# Reshaping a minibinder around a tyrosine and its basic neighbours

A tyrosine lay at the heart of the binding site on the archaeal MJ1316 RNA cyclic group end recognition domain-containing protein, offering an aromatic ring on a surface rich in arginine. Facing it was a 63-residue helical minibinder. All structures and changes in binding described here were computed, and none was checked by experiment.

Target sequence: MARSAREVLNALRWRNGFGLARAEIWVSDRTRPGAMRVVPGAEVTELGRRYFSTAHARIPYYKILRILYAAEVLFERKTPGR

Starting binder: EFHFSRQELIEYIEEYREEIMDLYEDYVENGPDASFLNGLELSPEDRAELEAALKLIHELKNQ

In silico complex, binder last:
């Protein structure tokens, strides 16, 4: 990947013509049947140095599996065995 | 109770290298200490694996 998950989220947050609120963030979550959950970009309250925040959690960027925006995949982590 | 071999940790570190190295900076700044991970959303297994990885990185850098 040319860009990290953090770089993609920041681009969506700050660049003209984009809106983080319209993104879908796929996060690894071993407590779920599919081992992932979707965090809507509208729930993001902070983009920190090592994590992003929602009202309920601080989620490390390494947990991000995929970022979708306007039906495009902007970030996808290559994980063996996915 | 979670067990991780050295080889498993090396593969984990390489897969998530950029993000783990960013977390390693926090690990060193805290001590070294992994307690800063307690505020992050991590399953018990993910928490244990990440802490083991950070300890391994620290061991290698101090050789």

That tyrosine, target Tyr62, was surrounded by binder Tyr16, Glu19 and Leu23 from helix 1, Leu42 from a loop and Leu50 from helix 3. Acidic binder residues paired with target Arg30, Arg37, Arg49, Arg50, Lys63 and Arg77. Each variant was compared with the baseline, the best design up to that point.

## D22E/E25Y/L40Y

With D22E/E25Y/L40Y, predicted binding suffered badly. In helix 1, Asp22 had made a backbone hydrogen bond with target Arg50, and Glu25 had paired with target Arg49 and Arg50. Loop residue Leu40 had rested on target Tyr51 and Pro60. The variant could not be placed reliably, so no single substitution could be blamed, and the baseline stood.

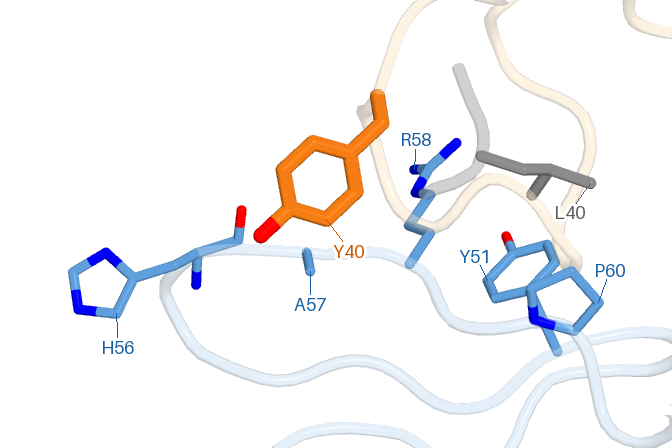
L40Y overlaid on the earlier pose near target Tyr51 and Pro60, with the old side chain gray, the new one orange and target residues blue. Each close-up shows one of several predicted models, with close polar atoms joined by dashes; the discussion ignores those that don't recur across predictions.

## Y12F/E41D/E45F

The Y12F/E41D/E45F variant was predicted to lose much of its affinity and was dropped. Binder Tyr12 had only grazed target Tyr62, whereas Glu41 in the loop and Glu45 in helix 3 had formed salt bridges with target Arg37 and Arg30, respectively. Shortening one acid and removing the other may have broken those pairs, though no dependable pose emerged.

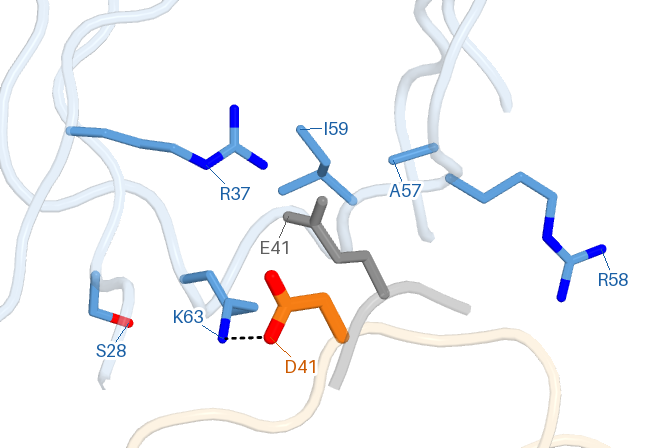
E41D beside target Arg37, Ala57, Arg58 and Ile59.

## L40E

With L40E applied, modelled binding was reduced, and leucine stayed. The new pose was uncertain, but a carboxylate, which is costly to strip of water, probably suited the patch formed by target Tyr51 and Pro60 less well than a hydrocarbon.

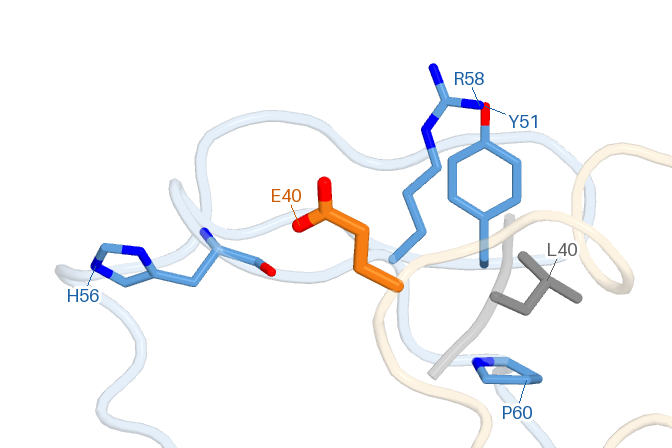
L40E overlaid on the earlier pose near target Tyr51, Arg58 and Pro60.

## D46E

In the D46E variant, the predicted interaction was roughly preserved, leaving the baseline unchanged. Asp46 in helix 3 had formed salt bridges with target Arg30 and Lys63. The longer glutamate still touched the arginine but paired only with the lysine.

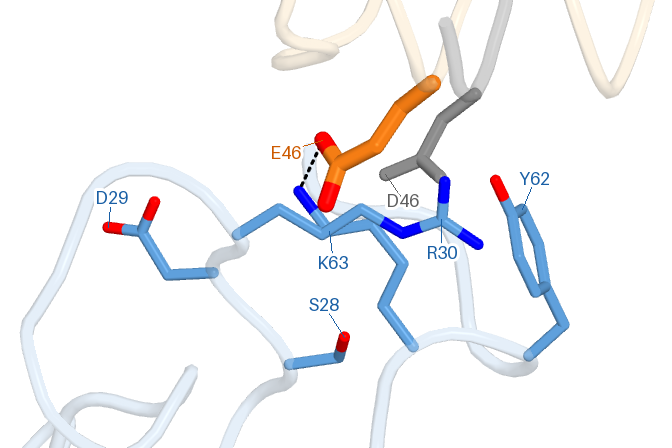
D46E near target Arg30, Tyr62 and Lys63.

## Y12F

The consequence of Y12F was greatly strengthened binding in the prediction, and it became the baseline. Where the helix 1 tyrosine had scarcely reached target Tyr62, phenylalanine packed against both that ring and target Arg82. Binder Tyr16 and Glu49 also gained contact with that arginine, and binder Asp22 paired with target Arg49. Removing the polar hydroxyl plausibly let the ring settle further into the interface.

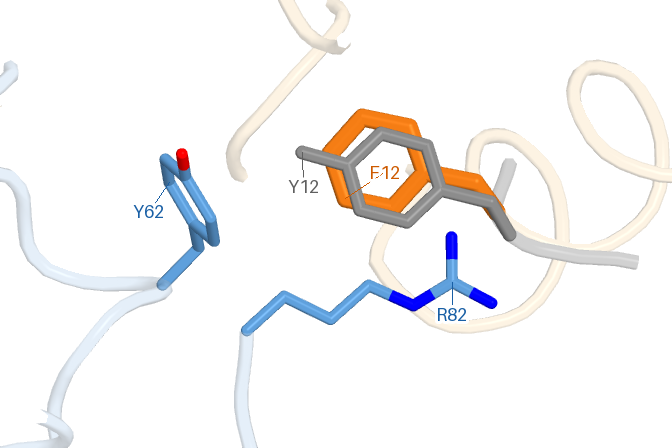
Y12F beside target Tyr62 and Arg82.

## E1Q/Y16N/E19D/L40F

With E1Q/Y16N/E19D/L40F, predicted binding improved, and all four substitutions were carried forward. In helix 1, Asn16 stayed against target Tyr62 and hydrogen-bonded to target Arg77, giving up the tyrosine's contacts with target Pro80 and Arg82. Binder Asp19 kept the glutamate's contacts with target Tyr61, Tyr62 and Arg77 and added a hydrogen bond to the Tyr62 backbone.

In the loop, Phe40 covered target Tyr51, Arg58 and Pro60 as leucine had, while binder position 1 remained outside the interface. The shorter polar side chains may have fitted more closely, but no substitution was tested alone.

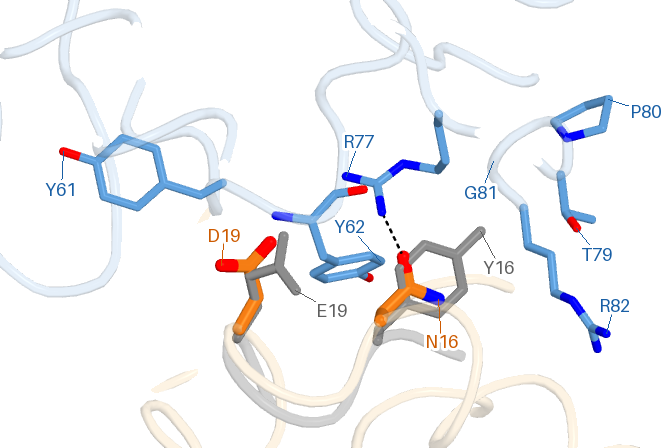
Y16N and E19D near target Tyr61, Tyr62 and Arg77.

## E11A

The E11A variant was expected to keep about the baseline's affinity and was not adopted. Glu11 in helix 1 had merely brushed target Arg82, and alanine made no lasting contact. Being near an arginine was apparently not enough to make an acid useful.

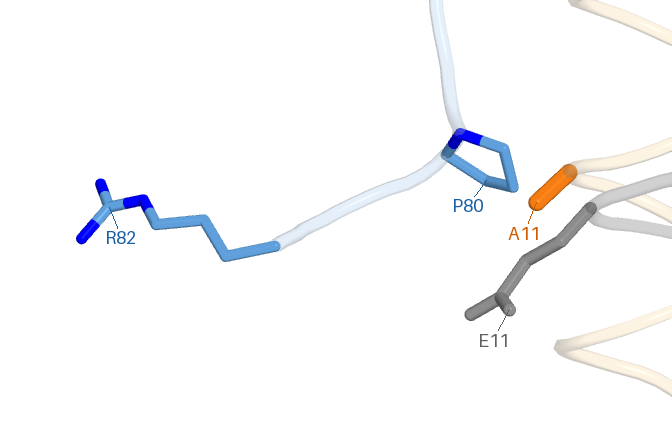
E11A near target Pro80 and Arg82.

## F12Y/F40L/E41S/L42V

With F12Y/F40L/E41S/L42V applied, computed binding was sharply reduced, and the baseline held. Two substitutions restored starting residues. In the loop, serine removed the charge that had paired with target Arg37, and valine shortened a side chain lying on target Pro60 and Lys63. No trustworthy pose resulted, although undoing Y12F probably contributed.

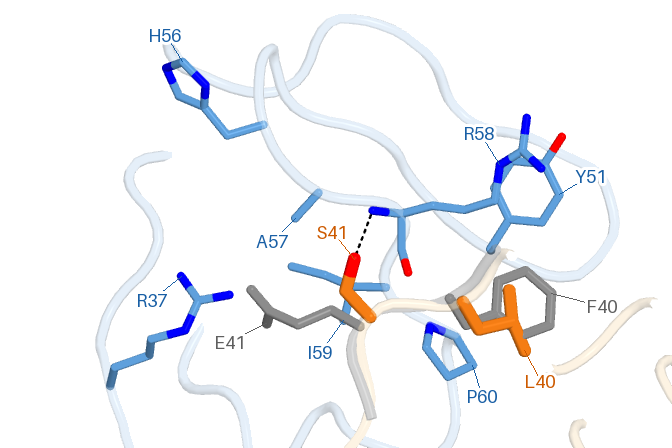
E41S and F40L near target Arg37, Tyr51, Arg58 and Pro60.

## F12E/D22Q/G39W/F40W

In the F12E/D22Q/G39W/F40W variant, the modelled interaction was severely weakened, so nothing was kept. A charge replaced the binder ring on target Tyr62, and binder position 22 lost the acid then paired with target Arg6. Adjacent tryptophans at the end of helix 2 and in the loop may also have crowded target Arg58 and Pro60, but the geometry was unresolved.

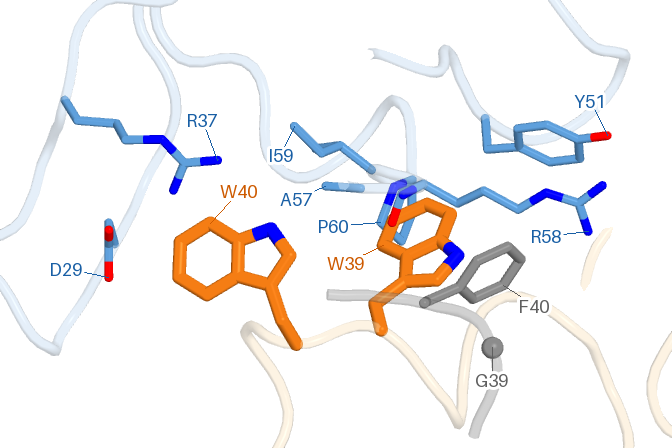
F40W and G39W overlaid on the earlier pose near target Tyr51, Arg58 and Pro60.

## D46E on the updated baseline

The consequence of D46E this time was weakened predicted binding, and aspartate remained. Either acid paired with target Arg30 and Lys63. Binder Glu45 stopped packing against that arginine, while binder Glu41 gained a backbone hydrogen bond with the lysine. These shifts did not clearly explain the decline, but the comparison showed that a substitution's effect could depend on its background.

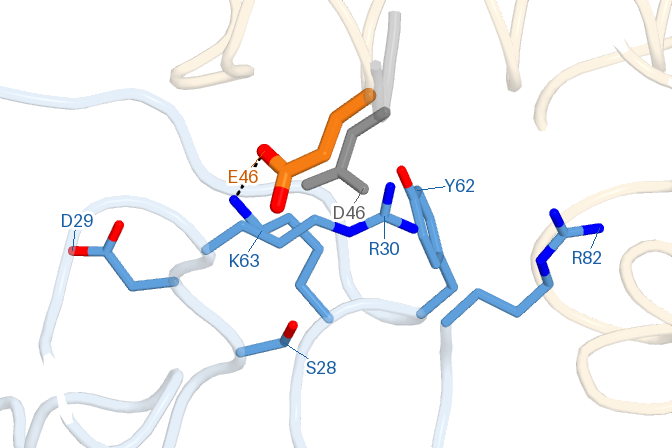
D46E near target Arg30, Lys63 and Arg82.

## L50Q

With L50Q, predicted binding suffered greatly, and leucine was retained. This helix 3 residue had packed against target Tyr62. Glutamine still did so and added a hydrogen bond, and binder Ile20 also reached the ring. The new bond presumably could not repay the cost of putting a polar amide into a hydrophobic cluster.

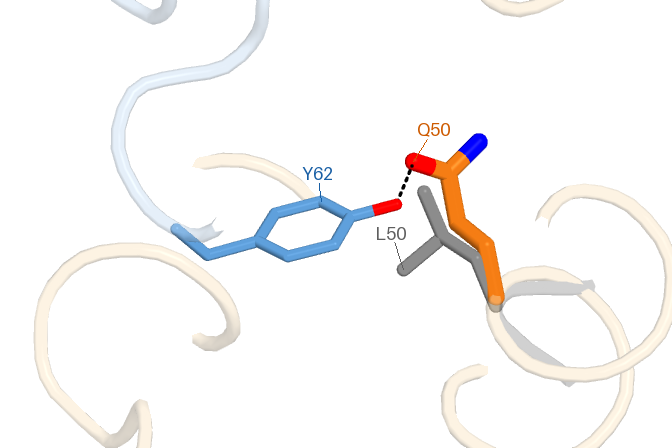
L50Q beside target Tyr62.

## D19F/E25D/D46L

The D19F/E25D/D46L variant was predicted to lose a great deal of affinity and was discarded. Hydrophobic residues replaced binder Asp19, which had engaged target Arg77 and the Tyr62 backbone, and binder Asp46, the partner of target Arg30 and Lys63. The acid reaching target Arg50 was also shortened. Lost charge pairing was a plausible cause, though no reliable structure could confirm it.

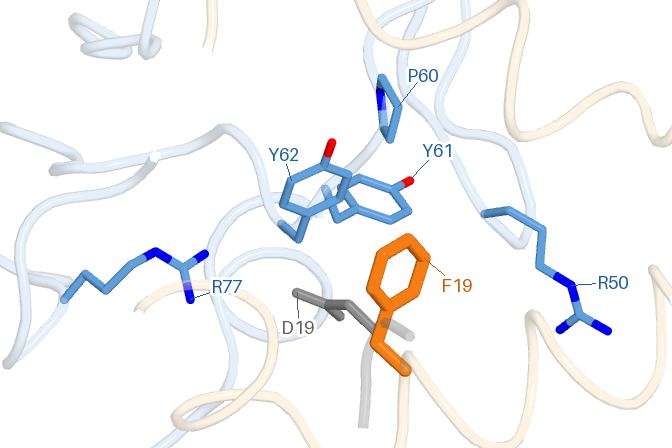
D19F overlaid on the earlier pose near target Tyr61, Tyr62 and Arg77.

## N16Y/D19E/F40D

With N16Y/D19E/F40D applied, modelled binding fell steeply, leaving no settled pose and the same baseline. The helix 1 substitutions restored residues that had been compatible with the starting complex. Suspicion therefore fell on the acid facing target Tyr51 and Pro60, which echoed L40E, although its effect was not isolated.

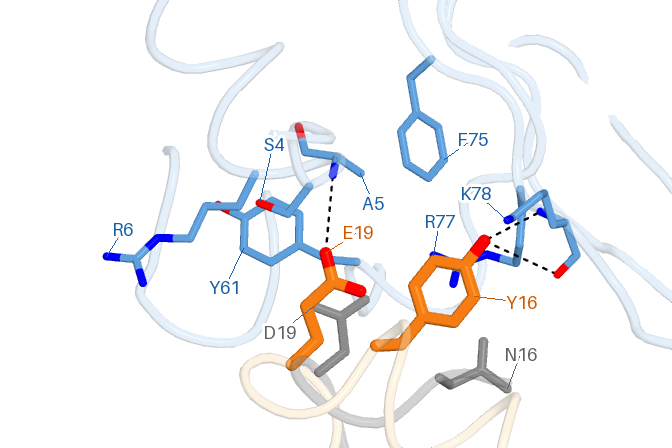
D19E and N16Y with target Arg6, Tyr61 and Arg77.

## F12Y/D22N/E41M/D46A

In the F12Y/D22N/E41M/D46A variant, the predicted interaction was greatly weakened, and it was set aside. Besides restoring the hydroxyl at binder position 12, it removed acids that had paired with target Arg6, Arg37, Arg30 and Lys63. Either kind of change could have hurt, and the binder found no convincing placement.

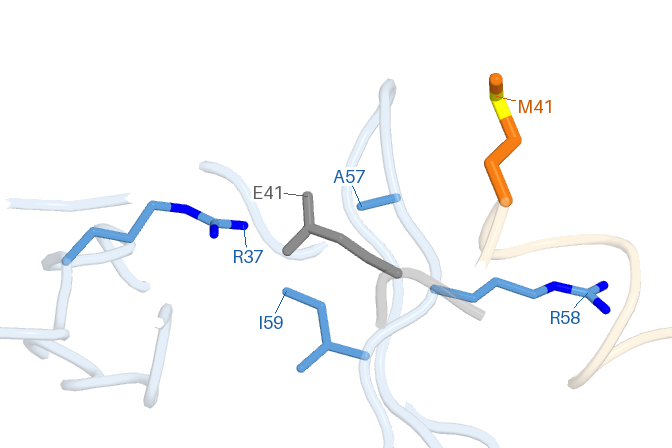
E41M overlaid on the earlier pose near target Arg37, Ala57 and Arg58.

## F12V/E18N/D22N/E41G

The consequence of F12V/E18N/D22N/E41G was much weaker computed binding, and the baseline stayed. Valine offered target Tyr62 less surface than phenylalanine, and three binder acids disappeared, though Glu18 had only skimmed target Ser4. Glycine may also have loosened the loop where its backbone bonded to that of target Arg58. Without a dependable pose, these remained guesses.

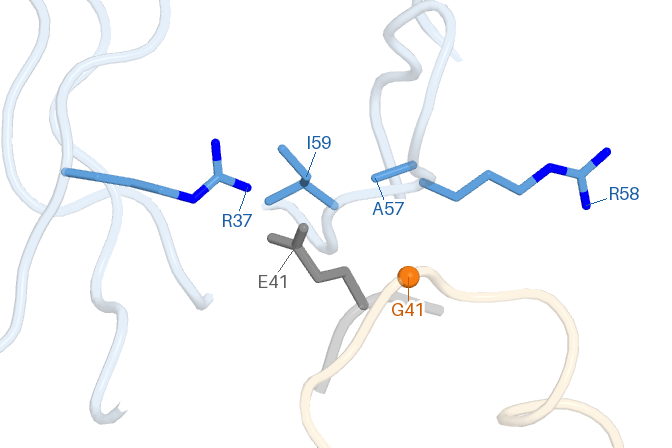
E41G near target Arg37, Ala57, Arg58 and Ile59.

## E49D

With E49D, predicted binding suffered heavily, so glutamate was kept. Glu49 in helix 3 had formed a salt bridge with target Arg30, whereas aspartate held no steady contact. Binder Glu45 also lost its bridge to that arginine, and a new contact between binder Phe4 and target Arg82 did not compensate. With charge unchanged, the missing methylene suggested a problem of reach.

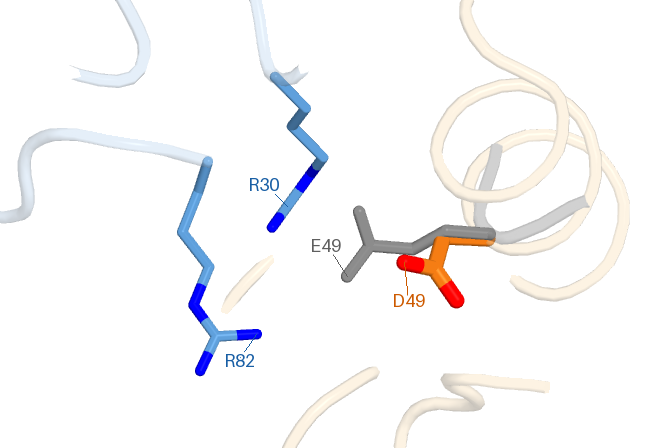
E49D with target Arg30 and Arg82.

## F2Y/E29A/L37I

The F2Y/E29A/L37I variant was predicted to gain affinity and became the baseline. These positions, near the binder's N-terminus and in helices 1 and 2, had no persistent target contact before or after. Binder Ile20 newly touched target Tyr62, suggesting an indirect adjustment, but the contacts did not otherwise explain the gain.

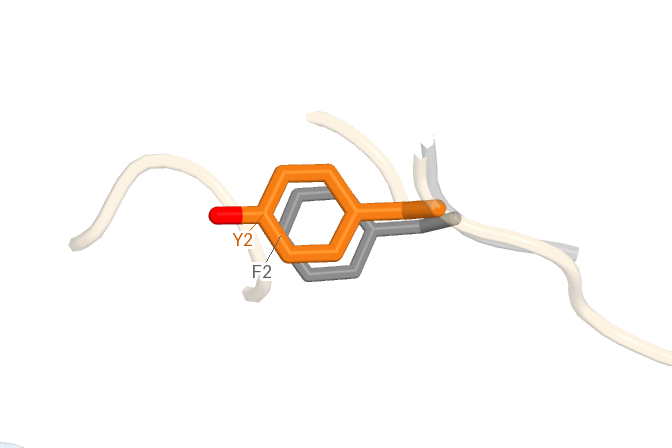
F2Y, with no target residue close enough to be drawn.

## D26L

With D26L applied, predicted binding was enhanced, and the substitution was kept. Asp26 in helix 1 had both packed against and paired with target Arg50. Leucine retained only the packing, perhaps suiting the arginine's hydrocarbon stem. Binder Asp22 stopped packing on that arginine and paired with target Arg49, while binder Phe12 regained contact with target Arg82.

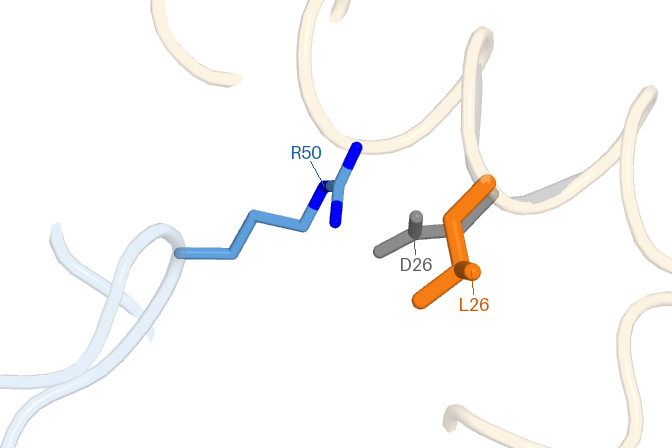
D26L beside target Arg50.

## The resulting design

The best design overall carried E1Q/F2Y/Y12F/Y16N/E19D/D26L/E29A/L37I/L40F. It was predicted to bind far better than the start, with a confidently modelled interface.

Final binder: QYHFSRQELIEFIEENREDIMDLYELYVANGPDASFINGFELSPEDRAELEAALKLIHELKNQ

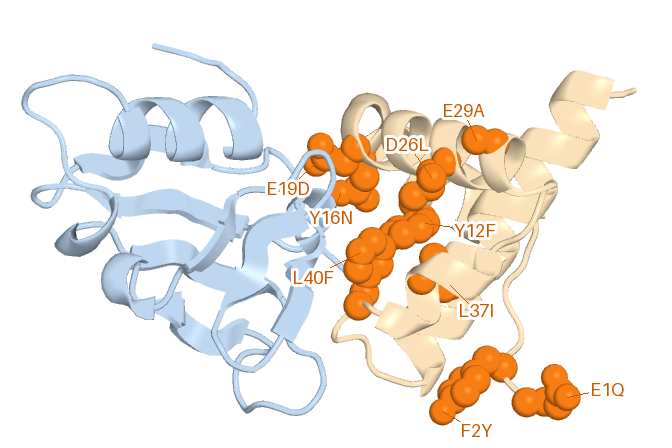
The final complex, with the target pale blue, the binder pale orange and side chains that differ from the start as orange spheres.

## What this target wanted from a binder

The predictions favored nonpolar packing around target Tyr62, most clearly from binder Phe12 and Leu50, where tyrosine and glutamine, respectively, fared far worse. Binder Asn16 and Asp19 supplied hydrogen bonds nearby and Phe40 covered target Tyr51 and Pro60, although these were favored only as part of a group. Leucine at binder position 26 suited target Arg50 better than aspartate did.

The favored designs also kept acids facing the basic rim: binder Asp22 and Glu25 toward target Arg49 and Arg50, binder Glu41 toward target Arg37, and binder Glu45, Asp46 and Glu49 toward target Arg30. Single substitutions supported a long acid at position 49 and, in one background, a short one at 46. Evidence for the others came only from combined changes.

The predictions argued against adding polarity at binder positions 12 and 50, placing an acid at 40, shortening Glu49 or removing several paired acids at once.